User: I have an antibody Fv designed against a bacterial HxlR family transcriptional regulator.

Target: MRQILDRIADKWSLLTIALLAGRTLRFTELRREIDGISQRMLARTLRHLERDGLVRRTVYPVVPPRVDYALTPLGGSLHETIQALVTWTETHQNEIAAARNDYDTRVEIA

Starting design: VH: QVQLVQSGAEVKKPGASVKVSCKAFGYTDDLYYAHWVRQAPGQGLEWVGWIPMMARSRRYAQKFQGRVTMTRDTSISTAYMELSRLRSDDTAVYYCARGHIFLPNILISWGQGTMVTVSS VL: DIQMTQSPSSVSASVGDRVTIACQASQYISNYLNWYQQRPGKAPQLLIYAANILRSGVPSRFSGSGSGTDFTLTINSLQPEDFATYYCQQGYTEDLTFGGGTKLEIK

How does it sit?

Reply: The structures and binding effects here are all model predictions, so experiments might show something different. Numbering is sequential along each chain; binder residues are marked heavy or light, and the rest are the target's.

In CDR-H3, heavy F102 lies among the helical residues L14, I17, A18, H79, I82 and Q83, and heavy R98 forms a salt bridge with E90. CDR-H2 runs along R32, E33 and D35, heavy L31 and M54 meet at K11 and L15, and the light chain rests near T91. This design is our template, which any better candidate replaces.

User: What is the expected binding outcome of heavy F102→L?

Reply: Probably greatly diminished binding. The ring's packing from L14 to Q83 gives way to a complex that cannot be modelled reliably. Leucine is also hydrophobic, which suggests that shape matters here.

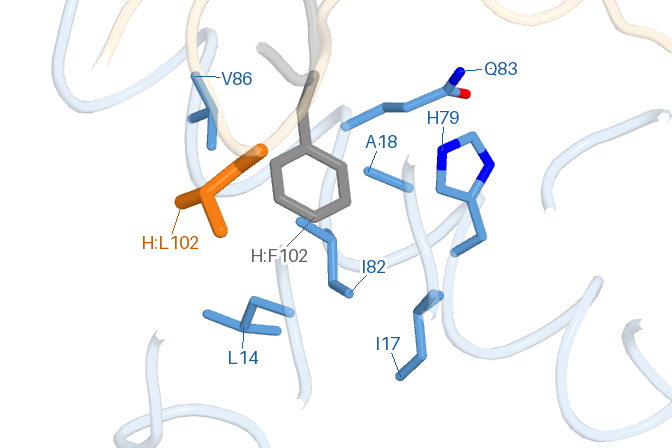
Heavy F102→L near L14, I17, A18, H79 and I82, with the old side chain gray, the new one orange and target residues blue. The close-ups each come from a single predicted structure, whose polar contacts are dashed; the text counts only contacts that most of the models share.

User: Classify the effect of heavy M54→N on binding as increased, decreased or unchanged.

Reply: Sharply decreased, in the prediction. Methionine lies against K11, W12 and L15, while the candidate has no dependable placement. A short polar amide probably suits that greasy surface poorly.

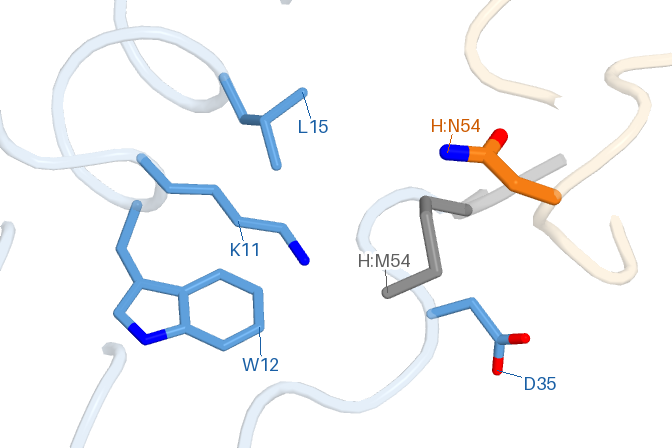
Heavy M54→N beside K11, W12, L15 and D35.

User: How would heavy I101→V, heavy L103→S and light Y49→T change the interaction?

Reply: They are predicted to weaken it. Heavy V101 keeps A18 but loses L15, heavy S103 only grazes V86 and T87, and light T49 just brushes T87 and T91. Each smaller side chain gives up packing, so none can be singled out.

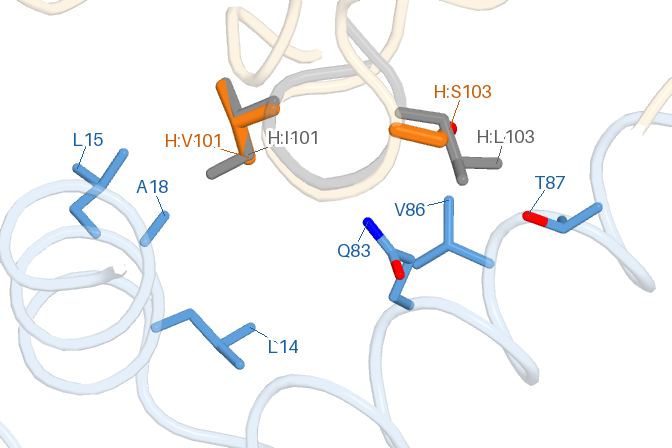
Heavy L103→S and I101→V near L15, A18, V86 and T87.

User: Is heavy F102→S a gain-of-affinity mutation?

Reply: No, it reduces predicted affinity. Serine keeps the backbone hydrogen bond to Q83 and touches V86, but the ring's packing disappears, and heavy M54 loses W12. The vacated pocket is the likely cost.

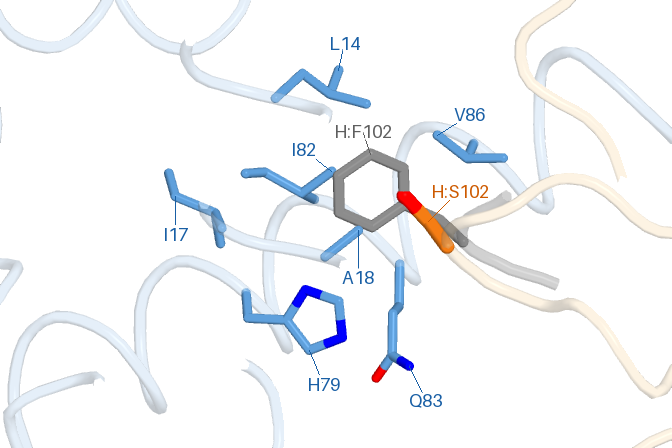
Heavy F102→S among L14, A18, H79, Q83 and V86.

User: What outcome is expected from heavy L103→R?

Reply: Probably diminished binding. Arginine still meets V86 but trades packing against T87 for a hydrogen bond. Elsewhere, light S56 gains packing with T91 but loses E95, light Y49 loses T91, and heavy L31 loses K11. A long charged side chain seems a poorer fit than leucine.

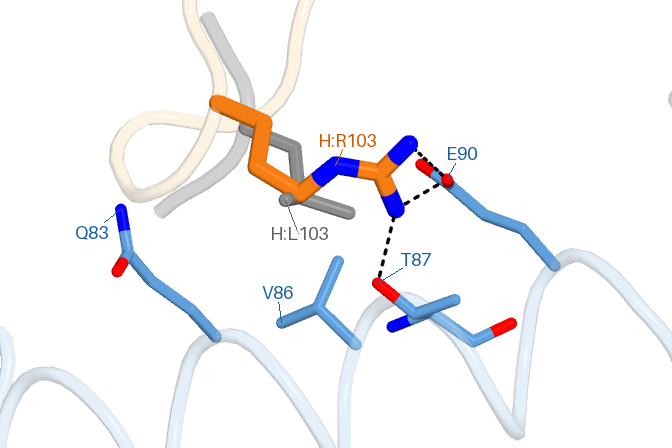
Heavy L103→R beside Q83, V86, T87 and E90.

User: Is binding increased, decreased or unchanged with heavy F102→I?

Reply: Predicted binding is greatly decreased. Where the ring sits between A18 and I82 in the template, no trustworthy arrangement emerges. A branched side chain may be unable to mimic a flat one.

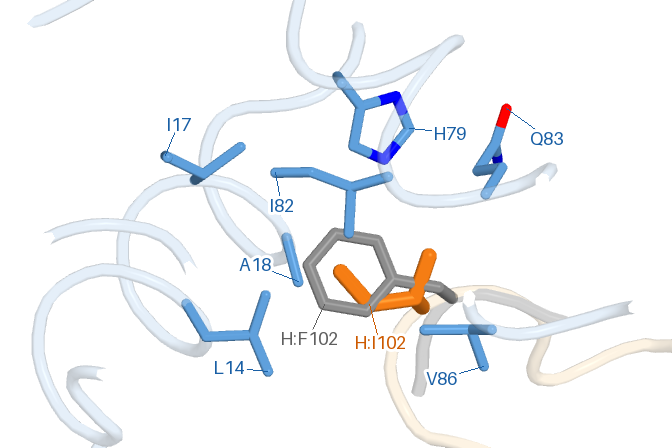
Heavy F102→I among L14, I17, A18, H79 and I82.

User: How would heavy R56→Y, light Y49→T and light S56→K affect the interaction?

Reply: They would be expected to weaken it. Heavy Y56 loses R32 and replaces the D35 salt bridge with a hydrogen bond and packing. Light T49 lets go of T87 and T91. Light K56 gains a salt bridge to E95 but loses the backbone bond to T91. Together, the losses apparently outweigh the new charge pair.

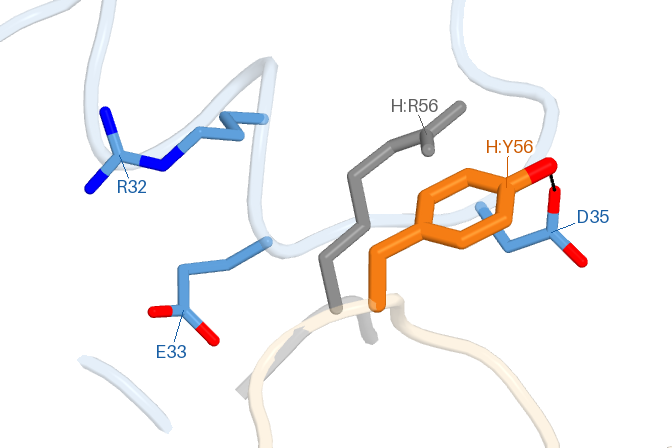
Heavy R56→Y beside R32, E33 and D35.

User: Does light T93→S gain affinity?

Reply: No, computed affinity is about unchanged. Neither side chain holds a contact with the target from this CDR-L3 position. Heavy L31 loses K11 and light S56 loses E95, at no evident cost.

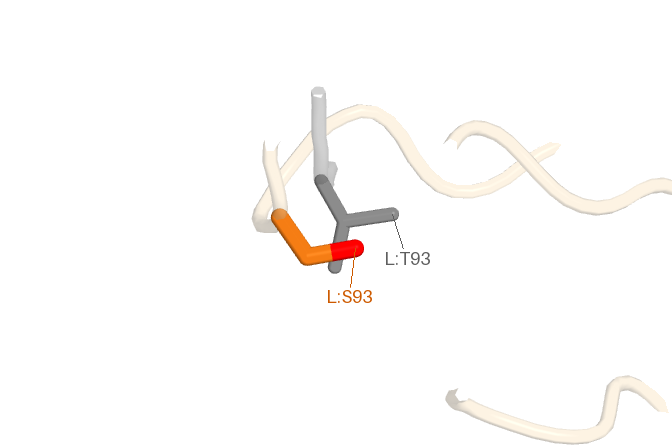
Light T93→S, with no target residue close enough to draw.

User: What is the expected outcome of heavy D30→R, H100→T and L103→Y?

Reply: Probably much diminished binding. In the template, heavy D30 has no lasting contact, heavy H100 touches V86, and heavy L103 covers V86 and T87. The candidate cannot be placed with confidence. Disturbed packing around V86 is plausible, but the three effects cannot be separated.

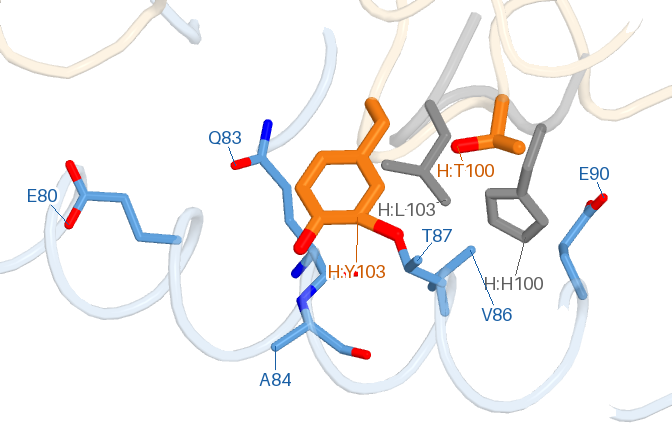
Heavy L103→Y and H100→T near Q83, V86, T87 and E90.

User: Classify the effect of heavy F102→R on binding.

Reply: Strongly decreased, by prediction, with no reliable bound structure. The ring's largely nonpolar surroundings, including L14, I17 and I82, probably offer little compensation for burying a charge.

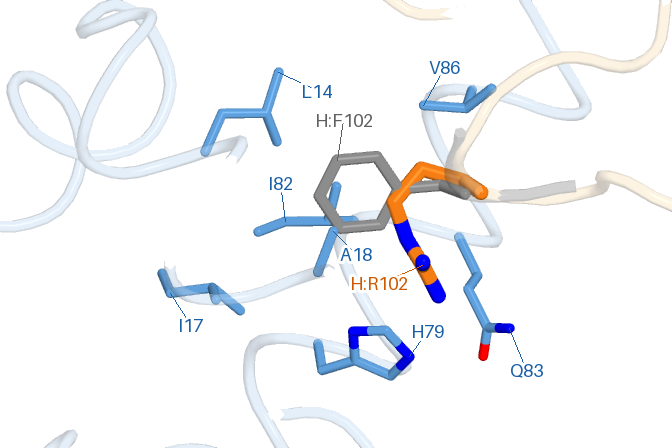
Heavy F102→R among L14, I17, A18, H79 and I82.

User: How would heavy L31→R change the interaction?

Reply: It is predicted to weaken it severely. This CDR-H1 leucine rests on K11 and L15, whereas the candidate's placement is uncertain. Arginine may both spoil that packing and repel K11.

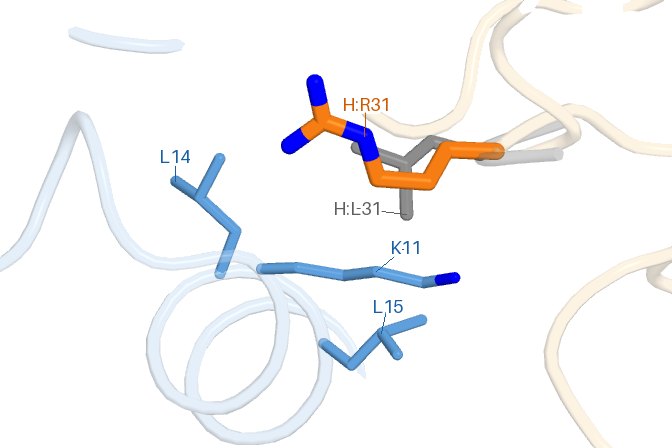
Heavy L31→R, laid onto the template's pose, near K11, L14 and L15.

User: Do heavy S57→T, F102→V and L103→P raise affinity?

Reply: No, modelled affinity falls steeply. The original residues respectively hydrogen-bond to E33, fill the pocket and cover V86 and T87; their replacements yield no credible complex. Losing the ring and constraining the loop with proline could both contribute.

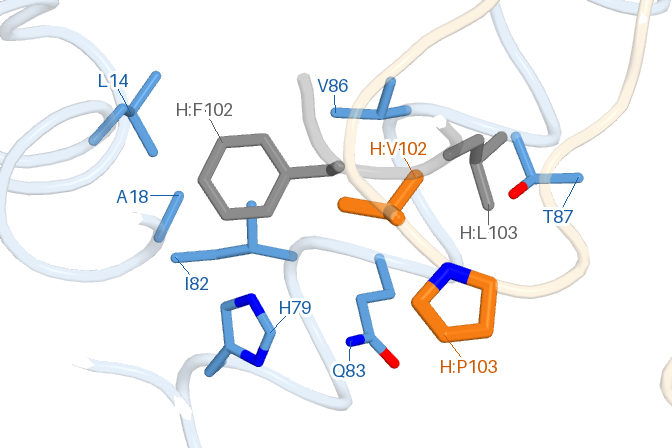
Heavy F102→V and L103→P near A18, H79, I82, V86 and T87.

User: What binding outcome is expected for heavy I108→F?

Reply: Probably greatly improved binding. Isoleucine at this CDR-H3 position touches only E90, while phenylalanine reaches T91 too. Heavy V2 and Y27 gain packing with Q93, and the heavy V2 backbone bonds to N94, although heavy M54 loses W12, light Y49 loses T91 and light S56 loses H92. The broader ring may seat the binder better against this helix. This candidate becomes the template.

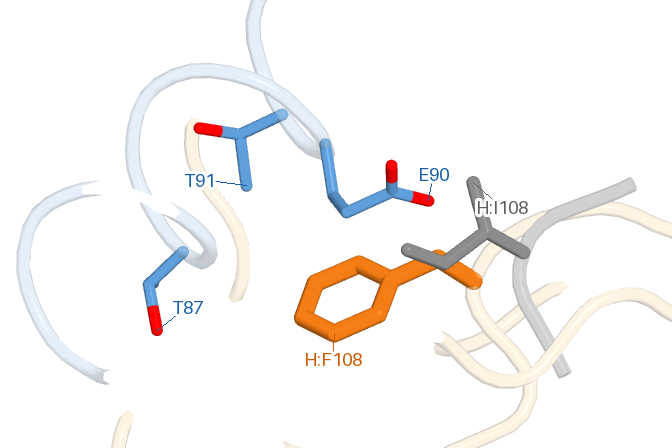
Heavy I108→F beside T87, E90 and T91.

User: Does heavy A55→L leave binding increased, decreased or unchanged?

Reply: Increased, in the prediction. Alanine only skims E33 and D35 in the template, but leucine extends from CDR-H2 to L15, L19, E33 and I34. It likely buries a hydrophobic patch that a methyl group cannot reach. The mutation joins the template.

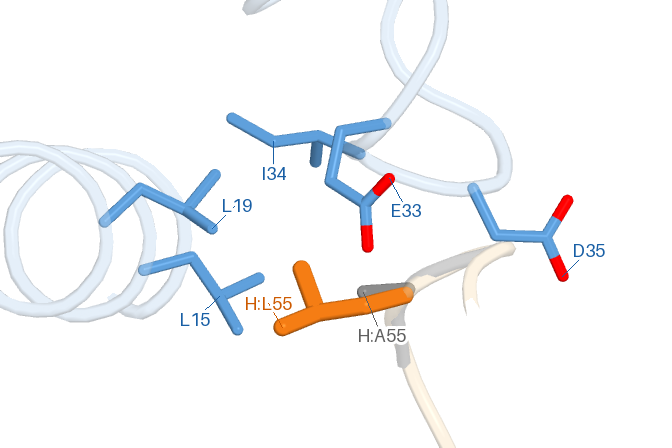
Heavy A55→L among L15, L19, E33, I34 and D35.

User: How would light R55→G alter the interaction?

Reply: It is expected to change little. The arginine in CDR-L2 hardly reaches E90 and T91, and glycine makes no stable contact. Light S56 gains contacts with T91 while the heavy chain loses some with Q93, perhaps an even trade. The template stays.

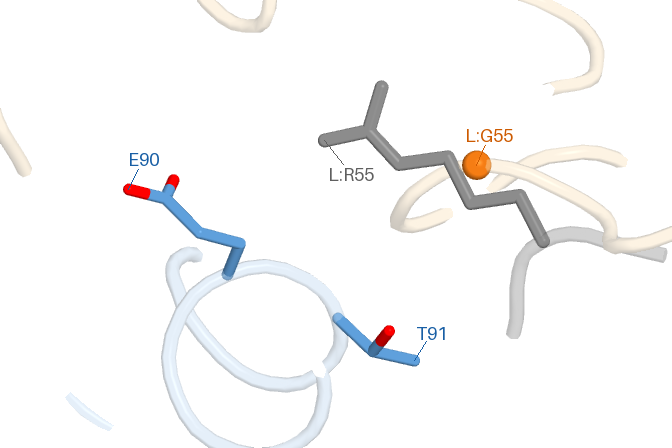
Light R55→G near E90 and T91.

User: Are heavy G26→Q, R98→K and F102→N a gain-of-affinity combination?

Reply: No, they reduce predicted affinity. Heavy Q26 stays peripheral, and heavy K98 preserves the E90 salt bridge. Heavy N102 hydrogen-bonds to H79 and still touches I82, but loses L14, I17, A18 and V86. That lost packing is a plausible cause, though this candidate does not isolate it.

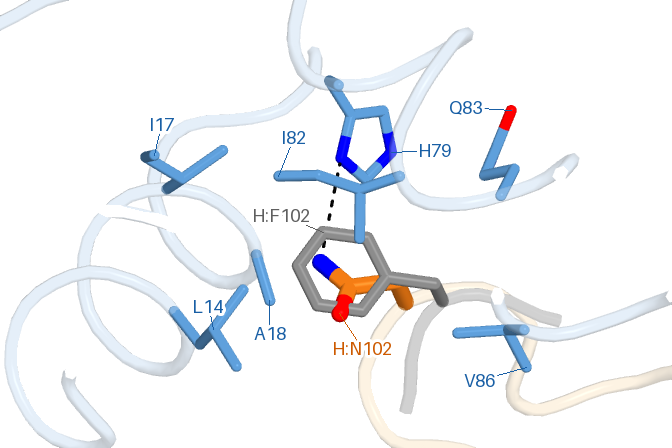
Heavy F102→N among L14, I17, A18, H79 and I82.

User: What is the expected outcome of heavy D30→G, heavy I101→L and light R55→G?

Reply: Probably improved binding. Neither glycine holds a target contact, and heavy L101 covers L15 and A18 as isoleucine does. Light Y49 gains hydrogen bonds to T91 and the T87 backbone, and light S56 to the T91 backbone, while heavy-chain contacts with Q93 drop away. Light R55→G alone is about neutral, suggesting a role for one or both heavy mutations, but their own contacts do not explain the gain. All three enter the template.

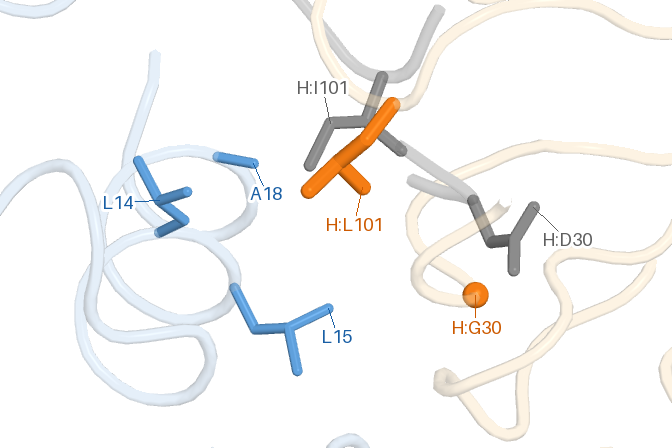
Heavy I101→L and D30→G, with L14, L15 and A18.

User: Classify the effect of heavy L101→H, light Y49→R and light S56→T.

Reply: Computed binding is greatly decreased. Heavy H101 loses A18, light R49 keeps T87 but loses T91, and light T56 bonds to the backbone of E90 and T91 instead of T91, Q93 and N94. Heavy M54 also loses W12, and heavy L55 loses L15. Poorer hydrophobic packing and rearranged hydrogen bonds may share the blame.

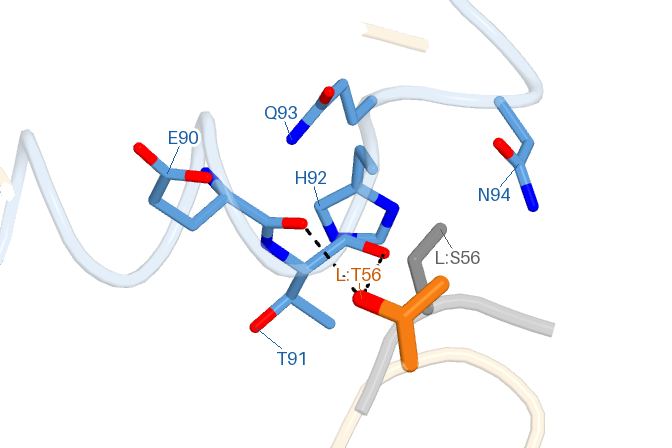
Light S56→T beside E90, T91, H92, Q93 and N94.

User: Which candidate ranks highest overall?

Reply: The template carrying heavy D30→G, A55→L, I101→L and I108→F with light R55→G. It is predicted to bind far better than the start, and its interface is modelled confidently.

Final design: VH: QVQLVQSGAEVKKPGASVKVSCKAFGYTDGLYYAHWVRQAPGQGLEWVGWIPMMLRSRRYAQKFQGRVTMTRDTSISTAYMELSRLRSDDTAVYYCARGHLFLPNILFSWGQGTMVTVSS VL: DIQMTQSPSSVSASVGDRVTIACQASQYISNYLNWYQQRPGKAPQLLIYAANILGSGVPSRFSGSGSGTDFTLTINSLQPEDFATYYCQQGYTEDLTFGGGTKLEIK

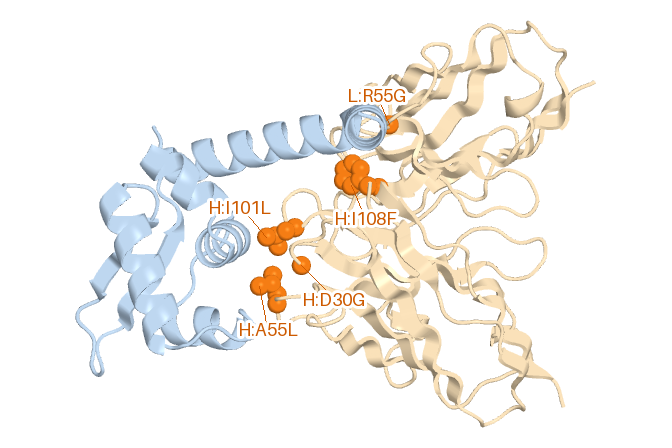
The whole final complex, with the target pale blue, the binder pale orange and side chains that differ from the start as orange spheres.

User: What does this target want from a binder?

Reply: The predictions favor a well-fitted hydrophobic center. Phenylalanine at heavy 102 fills the pocket formed by L14, I17, A18, H79 and I82, and every candidate replacing it ranks lower, though the contacts do not explain why serine costs less than leucine or isoleucine. Around L15, they favor methionine at heavy 54 and leucine at heavy 31 and 55, with leucine at heavy 101 supported only in combination. Leucine at heavy 103 suits V86, and phenylalanine at heavy 108 suits the surface at E90.

At the rim, the favored design pairs heavy R56 and R72 with D35 and heavy R98 with E90, and takes hydrogen bonds from heavy S57, light Y49 and light S56, though none of these is varied alone. Light 55 and 93 tolerate the mutations tried. The predictions argue against arginine at heavy 31, 102 or 103, and against short polar side chains where heavy M54 and F102 cover nonpolar surface.